A phenylalanine on a β-strand, flanked by a glycine and a glutamine, is the landmark of this site on Hfq, an RNA-binding protein from Polycladospora coralii. The binder is an antibody Fv.

Target sequence: MAKKQLNIQEAFLSELKNKSIPCTMFLTNGFQYKGKVIGFDTYSVMLEADGKQQVVFKHVISTIVPSKKIDTRQYTG

Starting design: VH: QVQLQQSGDDLVKPGASVKLSCKASGYDFALYSMDWIKQRPGQGLEWIGRIVPLLGKAYYNEIFKGKATLTVDISSSTAYIQLSSLSSEDSAVYFCARLLDISQSLGYWGQGTSVTVSS VL: DIQMTQSPASLSASVGETVTITCRTSGDISYKLAWYQQKQGKSPQLLVYNYDRLADGVPSRFSGSGSVTQYTLKISSLQPEDFGNYYCQHYGNLPFTFGGGTKVEIK

Predicted structure:
């Protein structure tokens, strides 16, 4: 099993979290949230927006768009 | 500044279709959902649905499924609503509206387009 | 779907009076409630979001409060420009729904 290839999601979320990059999170139910990733695990992403924290389960997330381009070459090859 | 400019008013015949537009400016159109709201004369507001331009996906209030179709053209920053099989109940003002950055509330509204279905 | 019951349907008040408008929800909306003002022939304008936060540019005589299923818009010291229609809206889940509206008229 190639564990390095399964970590693209983790690398992306870590970059957003560690650099406090604002992002837009689109959910499969039509909601959108603008905020910063402050934590995540295998199943969840914790987002902070407007002083409020919420946990969003990954299976309901459609797309996460950073407010600025991030460099993923160091994580993907 | 966010601006939503809607198309001009329409007078249409029963059974026809009409397509209304909402041209957005002052923000990244692809990254914000656009909602549509109906207001019949002298009456309150009804939420029709939402479209997410980046995803090309629309979400409808059940009572408007089959009546309304939401689309976008990202290259022109324009959202559309098509209303089919028009009847007198469809005579109303139709608004487009965009969410605030920090909530699902509707912070920015177009000026509205009046559709009148003549008998 | 969440039902929104707004009251009163209309009220009459004089400039300088304080009025309150109530919105009751049929279920918990997690404070995801907004208030809009609509003057005749104009688009709605957001006054309050997330139940108690004023939108930018809204005078401080407007305030929102409430909890769980009961929410209130208060207009202190009414001004001539405050007469018009007011609507609550929830956005706790789709579909979004609006209250039936409250017409605020000059006495």

Every structure and effect here comes from a computer prediction, with nothing measured. H: and L: mark the antibody's heavy and light chains, each numbered sequentially; unprefixed residues are the target's. The parent is the best design so far.

## Round 1

H:Leu31 rests on Val65, and L:Asn93 grazes Phe31. Is predicted binding worse or better with H:Leu31→Phe/L:Asn93→Asp?

Result: Far worse. No reliable complex emerges, so contacts cannot tell us whether the ring or the new charge is responsible.

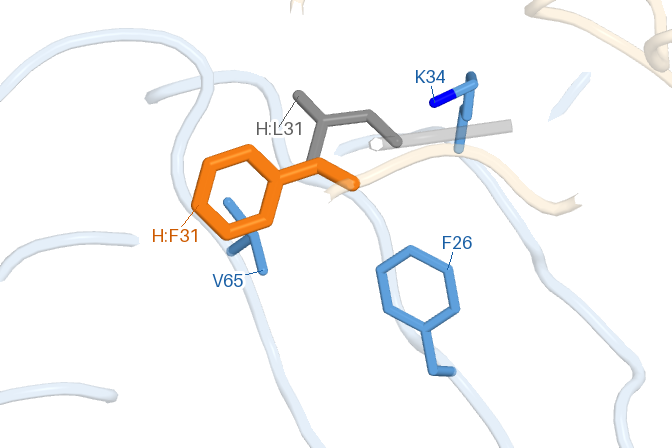
H:Leu31→Phe near Phe26, Lys34 and Val65, with the old side chain gray, the new orange and target residues blue. These views use one predicted model apiece and draw its polar contacts as dashes; a bond that most other predictions lack is treated as absent in the text.

## Round 2

H:Gln104 lies against Phe31 and hydrogen-bonds to the Gln32 backbone; L:Phe96 also meets Phe31. Tell me what H:Gln104→Leu/L:Phe96→Tyr does to predicted affinity.

Result: Lowers it sharply, leaving the placement uncertain. Leucine's side chain cannot hydrogen-bond, a plausible cost, though tyrosine may contribute.

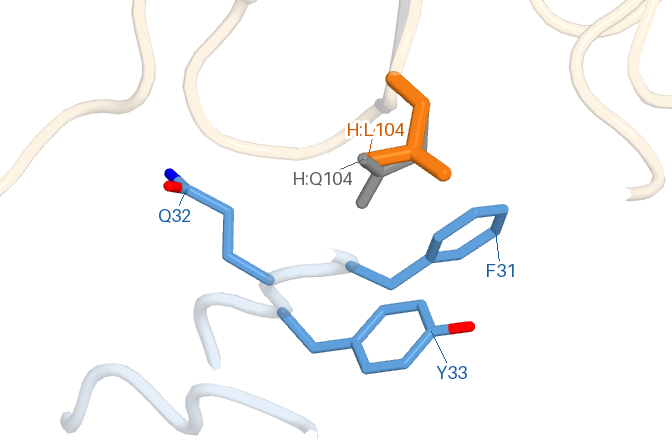
H:Gln104→Leu, overlaid on the parent's pose, beside Phe31, Gln32 and Tyr33.

## Round 3

H:Ser33 hydrogen-bonds to Gln32, and H:Arg50 to the Gly30 backbone. If the parent acquires H:Ser33→Tyr/H:Arg50→Ser, which way would predicted binding move?

Result: Steeply downward, with no dependable docking. Tyrosine may crowd the strand, and serine is probably too short to reach Gly30.

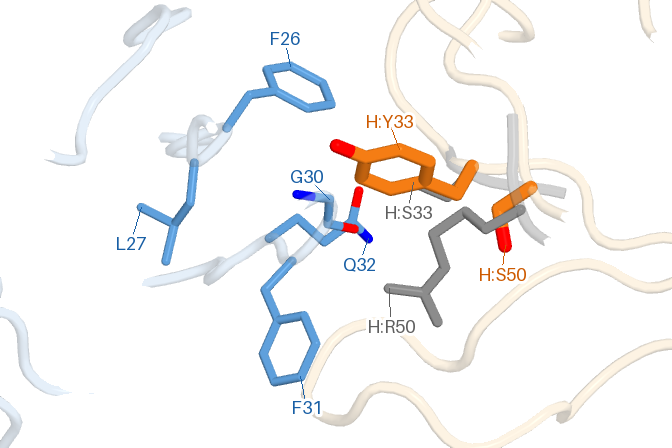
H:Ser33→Tyr/H:Arg50→Ser with Phe26, Gly30 and Gln32.

## Round 4

H:Ser33 bonds to Gln32, while H:Leu54 leans on Val65. Does modelled binding survive H:Ser33→Thr/H:Leu54→Ser intact?

Result: Yes, and it improves; both changes enter the parent. H:Thr33 keeps the hydrogen bonds and nestles against Phe26 and Gln32, while H:Ser54 only skims the target. H:Leu31 gains a backbone bond to Thr24 and contact with Ser67. Threonine's extra methyl may fill a gap, but either change could deserve the credit.

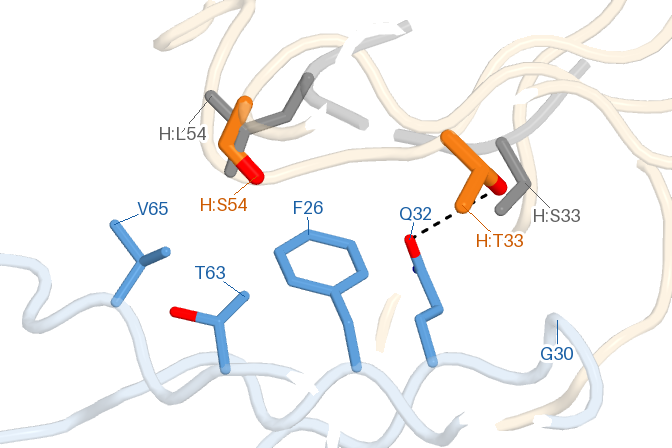
H:Ser33→Thr/H:Leu54→Ser with Phe26, Gln32 and Val65.

## Round 5

H:Leu31 now touches Val65 and Ser67, its backbone bonding to Thr24 and Lys34. Would H:Leu31→Val tighten or loosen the predicted grip?

Result: Loosen it. The Thr24 bond and Ser67 contact vanish, and H:Leu55 leaves Thr63. Valine, shorter and branched near the backbone, seems to reach less of the surface.

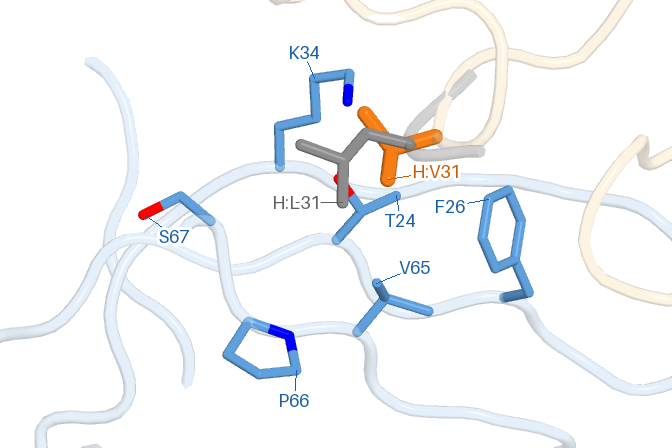
H:Leu31→Val with Thr24, Lys34, Val65 and Ser67.

## Round 6

H:Leu99 sits against Gln32, and L:Tyr91 brushes Phe31. Is computed binding worse or better with H:Leu99→Tyr/L:Tyr91→Trp?

Result: Much worse, and no convincing arrangement appears. Both replacements are larger, so crowding is possible at either position.

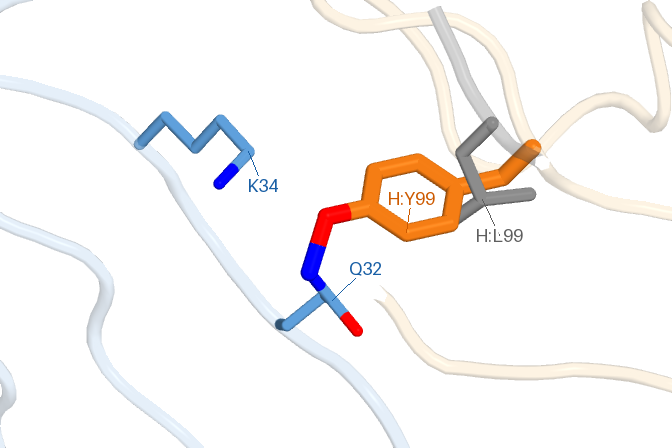
H:Leu99→Tyr near Gln32 and Lys34.

## Round 7

H:Leu31 lies over Val65 and Ser67, while H:Ile102 hardly reaches Asp50. What does H:Leu31→Tyr/H:Ile102→His do to expected affinity?

Result: Leaves it about unchanged, and the parent stands. H:Tyr31 spreads onto Cys23, Thr24 and Lys34 but loses the Thr24 hydrogen bond; H:His102 meets Lys34 and Asp50. Gains and losses may cancel. A ring can evidently fit at H:31, so bulk alone is a poor explanation for round 1.

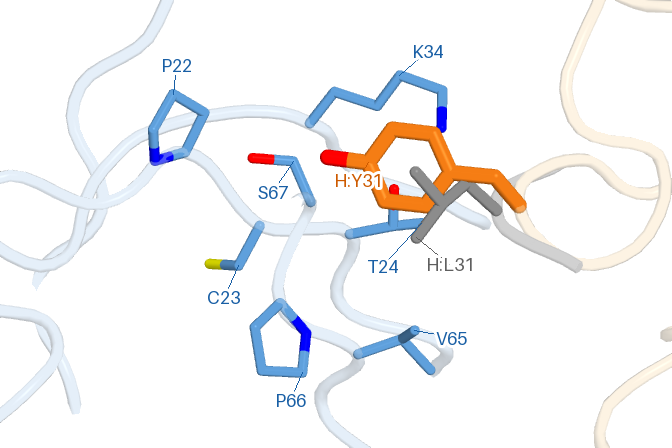
H:Leu31→Tyr with Cys23, Thr24, Lys34 and Val65.

## Round 8

H:Ile102 skims Asp50, and H:Gln104 engages Phe31 and the Gln32 backbone. Suppose the parent takes H:Ile102→Gly/H:Gln104→Val: where would modelled binding go?

Result: Far down, with no trustworthy complex. As in round 2, losing the glutamine's amide is a suspect, though glycine could also slacken the loop.

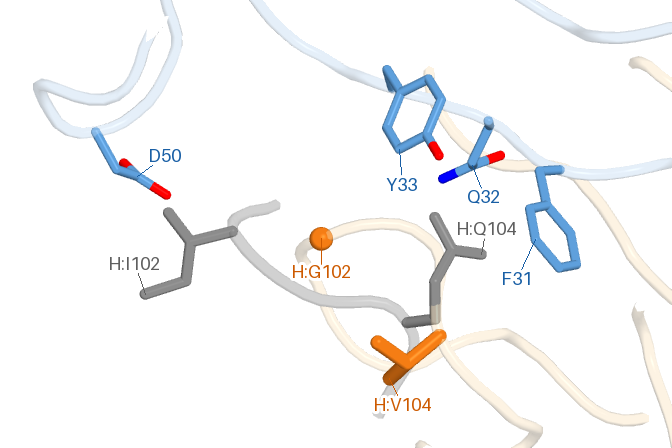
H:Ile102→Gly/H:Gln104→Val with Phe31, Gln32 and Asp50.

## Round 9

H:Tyr59 covers Thr28, Asn29 and Gly30 and hydrogen-bonds to the Thr28 backbone. Does predicted binding come through H:Tyr59→Gly intact?

Result: No, it weakens drastically, and the docking becomes uncertain. This lone change removes both ring and hydroxyl, suggesting that tyrosine anchors this turn of the target.

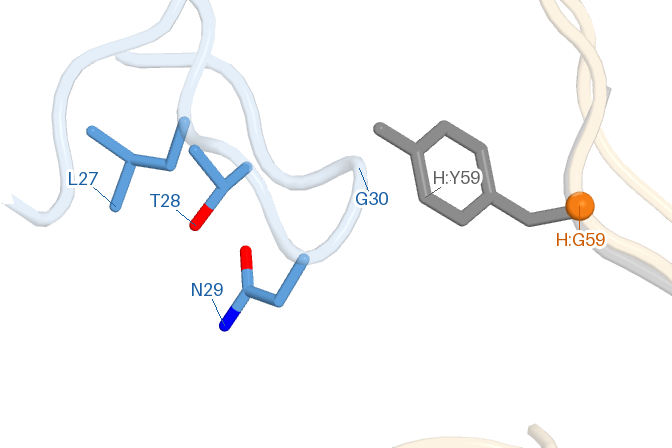
H:Tyr59→Gly beside Thr28, Asn29 and Gly30.

## Round 10

H:Leu31 holds its place by Val65 and Ser67; H:Leu100 just reaches Gln32. Would H:Leu31→Arg/H:Leu100→Pro tighten or loosen the computed hold?

Result: Loosen it greatly, leaving no credible placement. Arginine brings positive charge near Lys34, and proline may distort CDR-H3; we cannot separate the two.

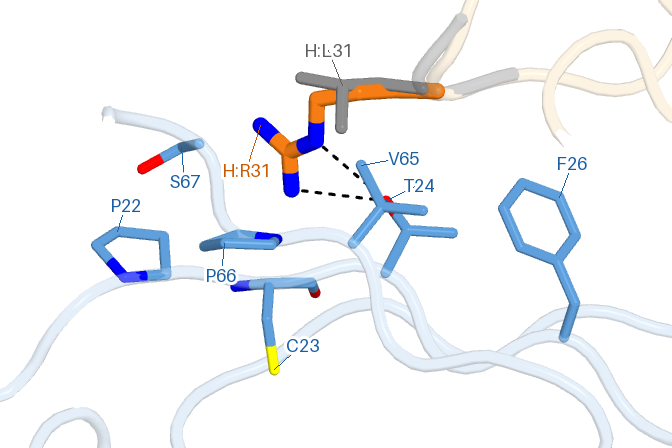
H:Leu31→Arg near Thr24, Val65 and Ser67.

## Round 11

H:Arg50 bonds to the Gly30 backbone, and H:Ser54 lightly touches Phe26, Thr63 and Val65. Should we expect worse or better binding with H:Arg50→Val/H:Ser54→Leu?

Result: Far worse, with the predicted position in doubt. The starting design accommodates leucine at H:54, so suspicion falls on losing the arginine.

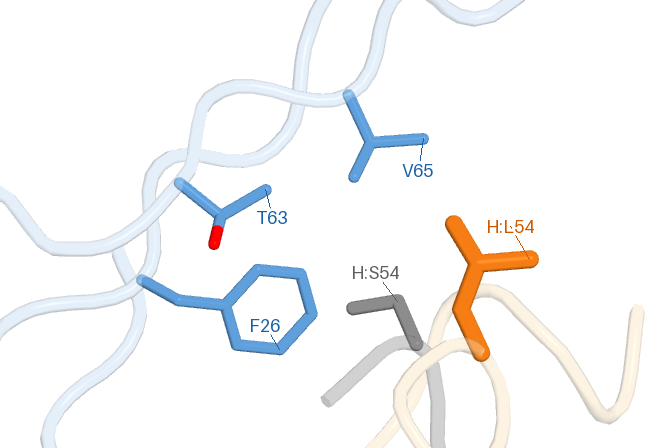
H:Ser54→Leu near Phe26, Thr63 and Val65.

## Round 12

L:Phe96 lies against Phe31. Tell me what L:Phe96→Trp does to modelled affinity.

Result: Lowers it. Tryptophan still meets Phe31, so the contacts leave the loss unexplained; perhaps the larger ring fits less comfortably.

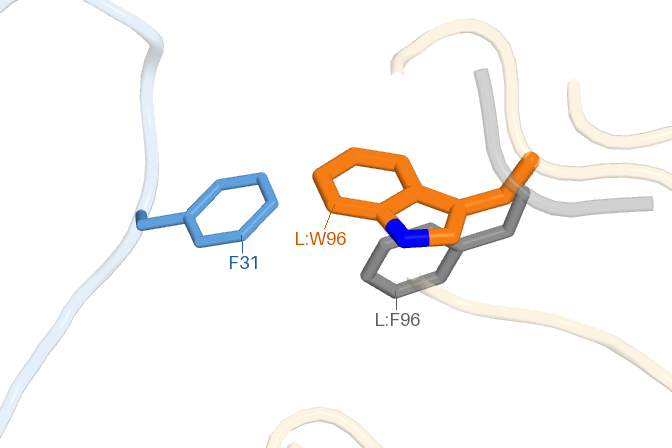
L:Phe96→Trp against Phe31.

## Round 13

H:Leu55 rests on Thr63, and L:Gly92 grazes Phe31. Given H:Leu55→Ser/L:Gly92→Lys, which way would computed binding move?

Result: Upward, and both changes carry forward. H:Ser55 has no consistent partner and L:Lys92 still only grazes Phe31, but H:Tyr59 gains a hydrogen bond to the Leu27 backbone. The gain may be indirect, through a small shift in seating.

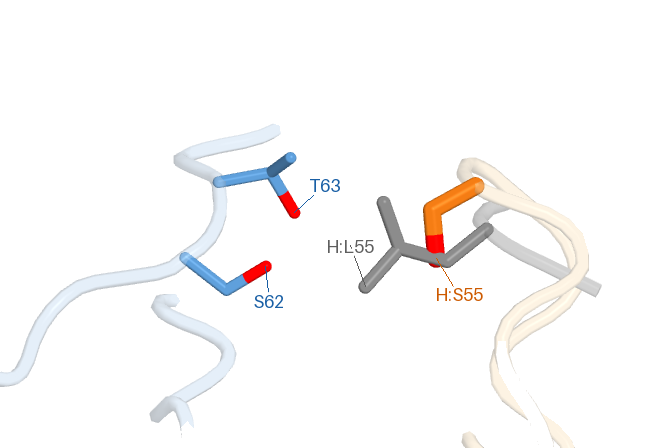
H:Leu55→Ser near Ser62 and Thr63.

## Round 14

H:Ile102 makes only glancing contact with Asp50. Does predicted binding survive H:Ile102→Phe?

Result: Yes, it strengthens, and this becomes the parent. The ring settles against Lys34, Ala49 and Asp50. Its flat face probably covers nonpolar parts of these residues that isoleucine misses.

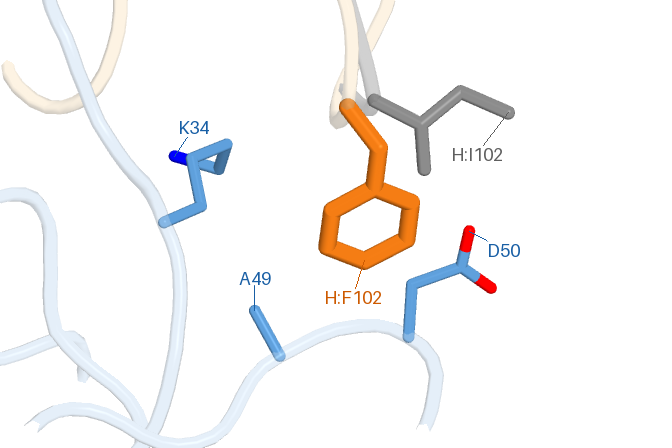
H:Ile102→Phe with Lys34, Ala49 and Asp50.

## Round 15

H:Leu100 brushes Gln32, while H:Phe102 spans Lys34, Ala49 and Asp50. Would H:Leu100→His/H:Phe102→Trp tighten or loosen the modelled grip?

Result: Loosen it. Both new residues keep the same partners, but H:Thr33 trades a Gln32 hydrogen bond for simple contact, and L:Leu94 leaves Gly30. Either change may nudge the interface out of alignment.

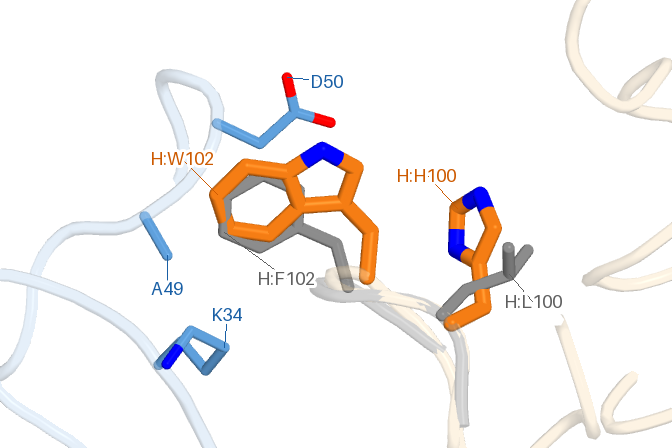
H:Phe102→Trp, made with H:Leu100→His, beside Lys34, Ala49 and Asp50.

## Round 16

H:Leu99 presses against Gln32. Is predicted binding worse or better with H:Leu99→Asn?

Result: Far worse. Asparagine still touches Gln32, as H:Thr33 now does more closely, so the contacts do not explain the drop. A polar amide may be costly where leucine supplies nonpolar packing.

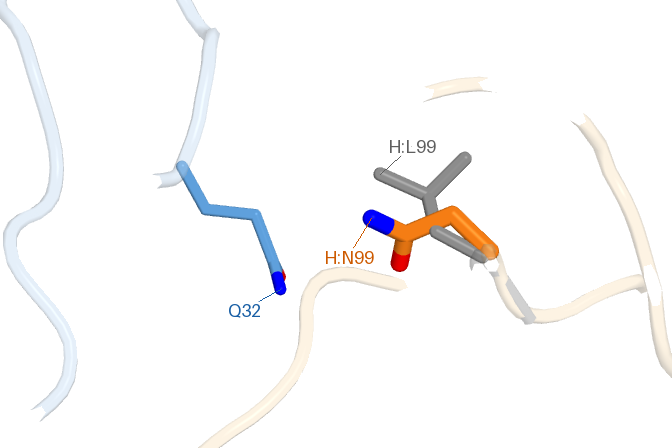
H:Leu99→Asn beside Gln32.

## What the target wants

The best design comes from round 14 and carries H:Ser33→Thr/H:Leu54→Ser/H:Leu55→Ser/H:Ile102→Phe/L:Gly92→Lys. Its interface is confidently modelled, and its predicted binding is far better than the start's.

Final design: VH: QVQLQQSGDDLVKPGASVKLSCKASGYDFALYTMDWIKQRPGQGLEWIGRIVPSSGKAYYNEIFKGKATLTVDISSSTAYIQLSSLSSEDSAVYFCARLLDFSQSLGYWGQGTSVTVSS VL: DIQMTQSPASLSASVGETVTITCRTSGDISYKLAWYQQKQGKSPQLLVYNYDRLADGVPSRFSGSGSVTQYTLKISSLQPEDFGNYYCQHYKNLPFTFGGGTKVEIK

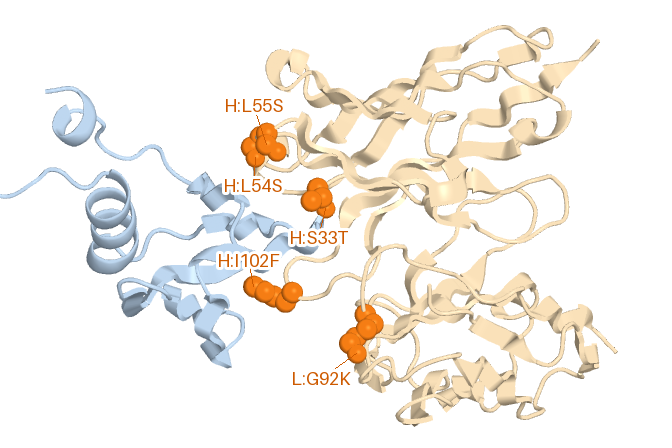
The final complex, with the target pale blue, the binder pale orange and side chains that differ from the start as orange spheres.

The predictions favor a binder that hydrogen-bonds along the target's backbone from Leu27 to Gln32, using H:Tyr59, H:Arg50 and H:Gln104, with a small hydroxyl-bearing residue at H:33 meeting Gln32. The case for tyrosine is the cleanest, since the others change only in pairs.

Around these bonds, they favor well-sized nonpolar side chains: L:Phe96 and L:Leu94 at Phe31, H:Leu99 at Gln32, H:Leu31 over Val65, and H:Phe102 across Lys34, Ala49 and Asp50. Serine suffices at H:54 and H:55.

They argue against removing the backbone-binding side chains, putting asparagine at H:99, shortening H:31 to valine or enlarging L:96 to tryptophan.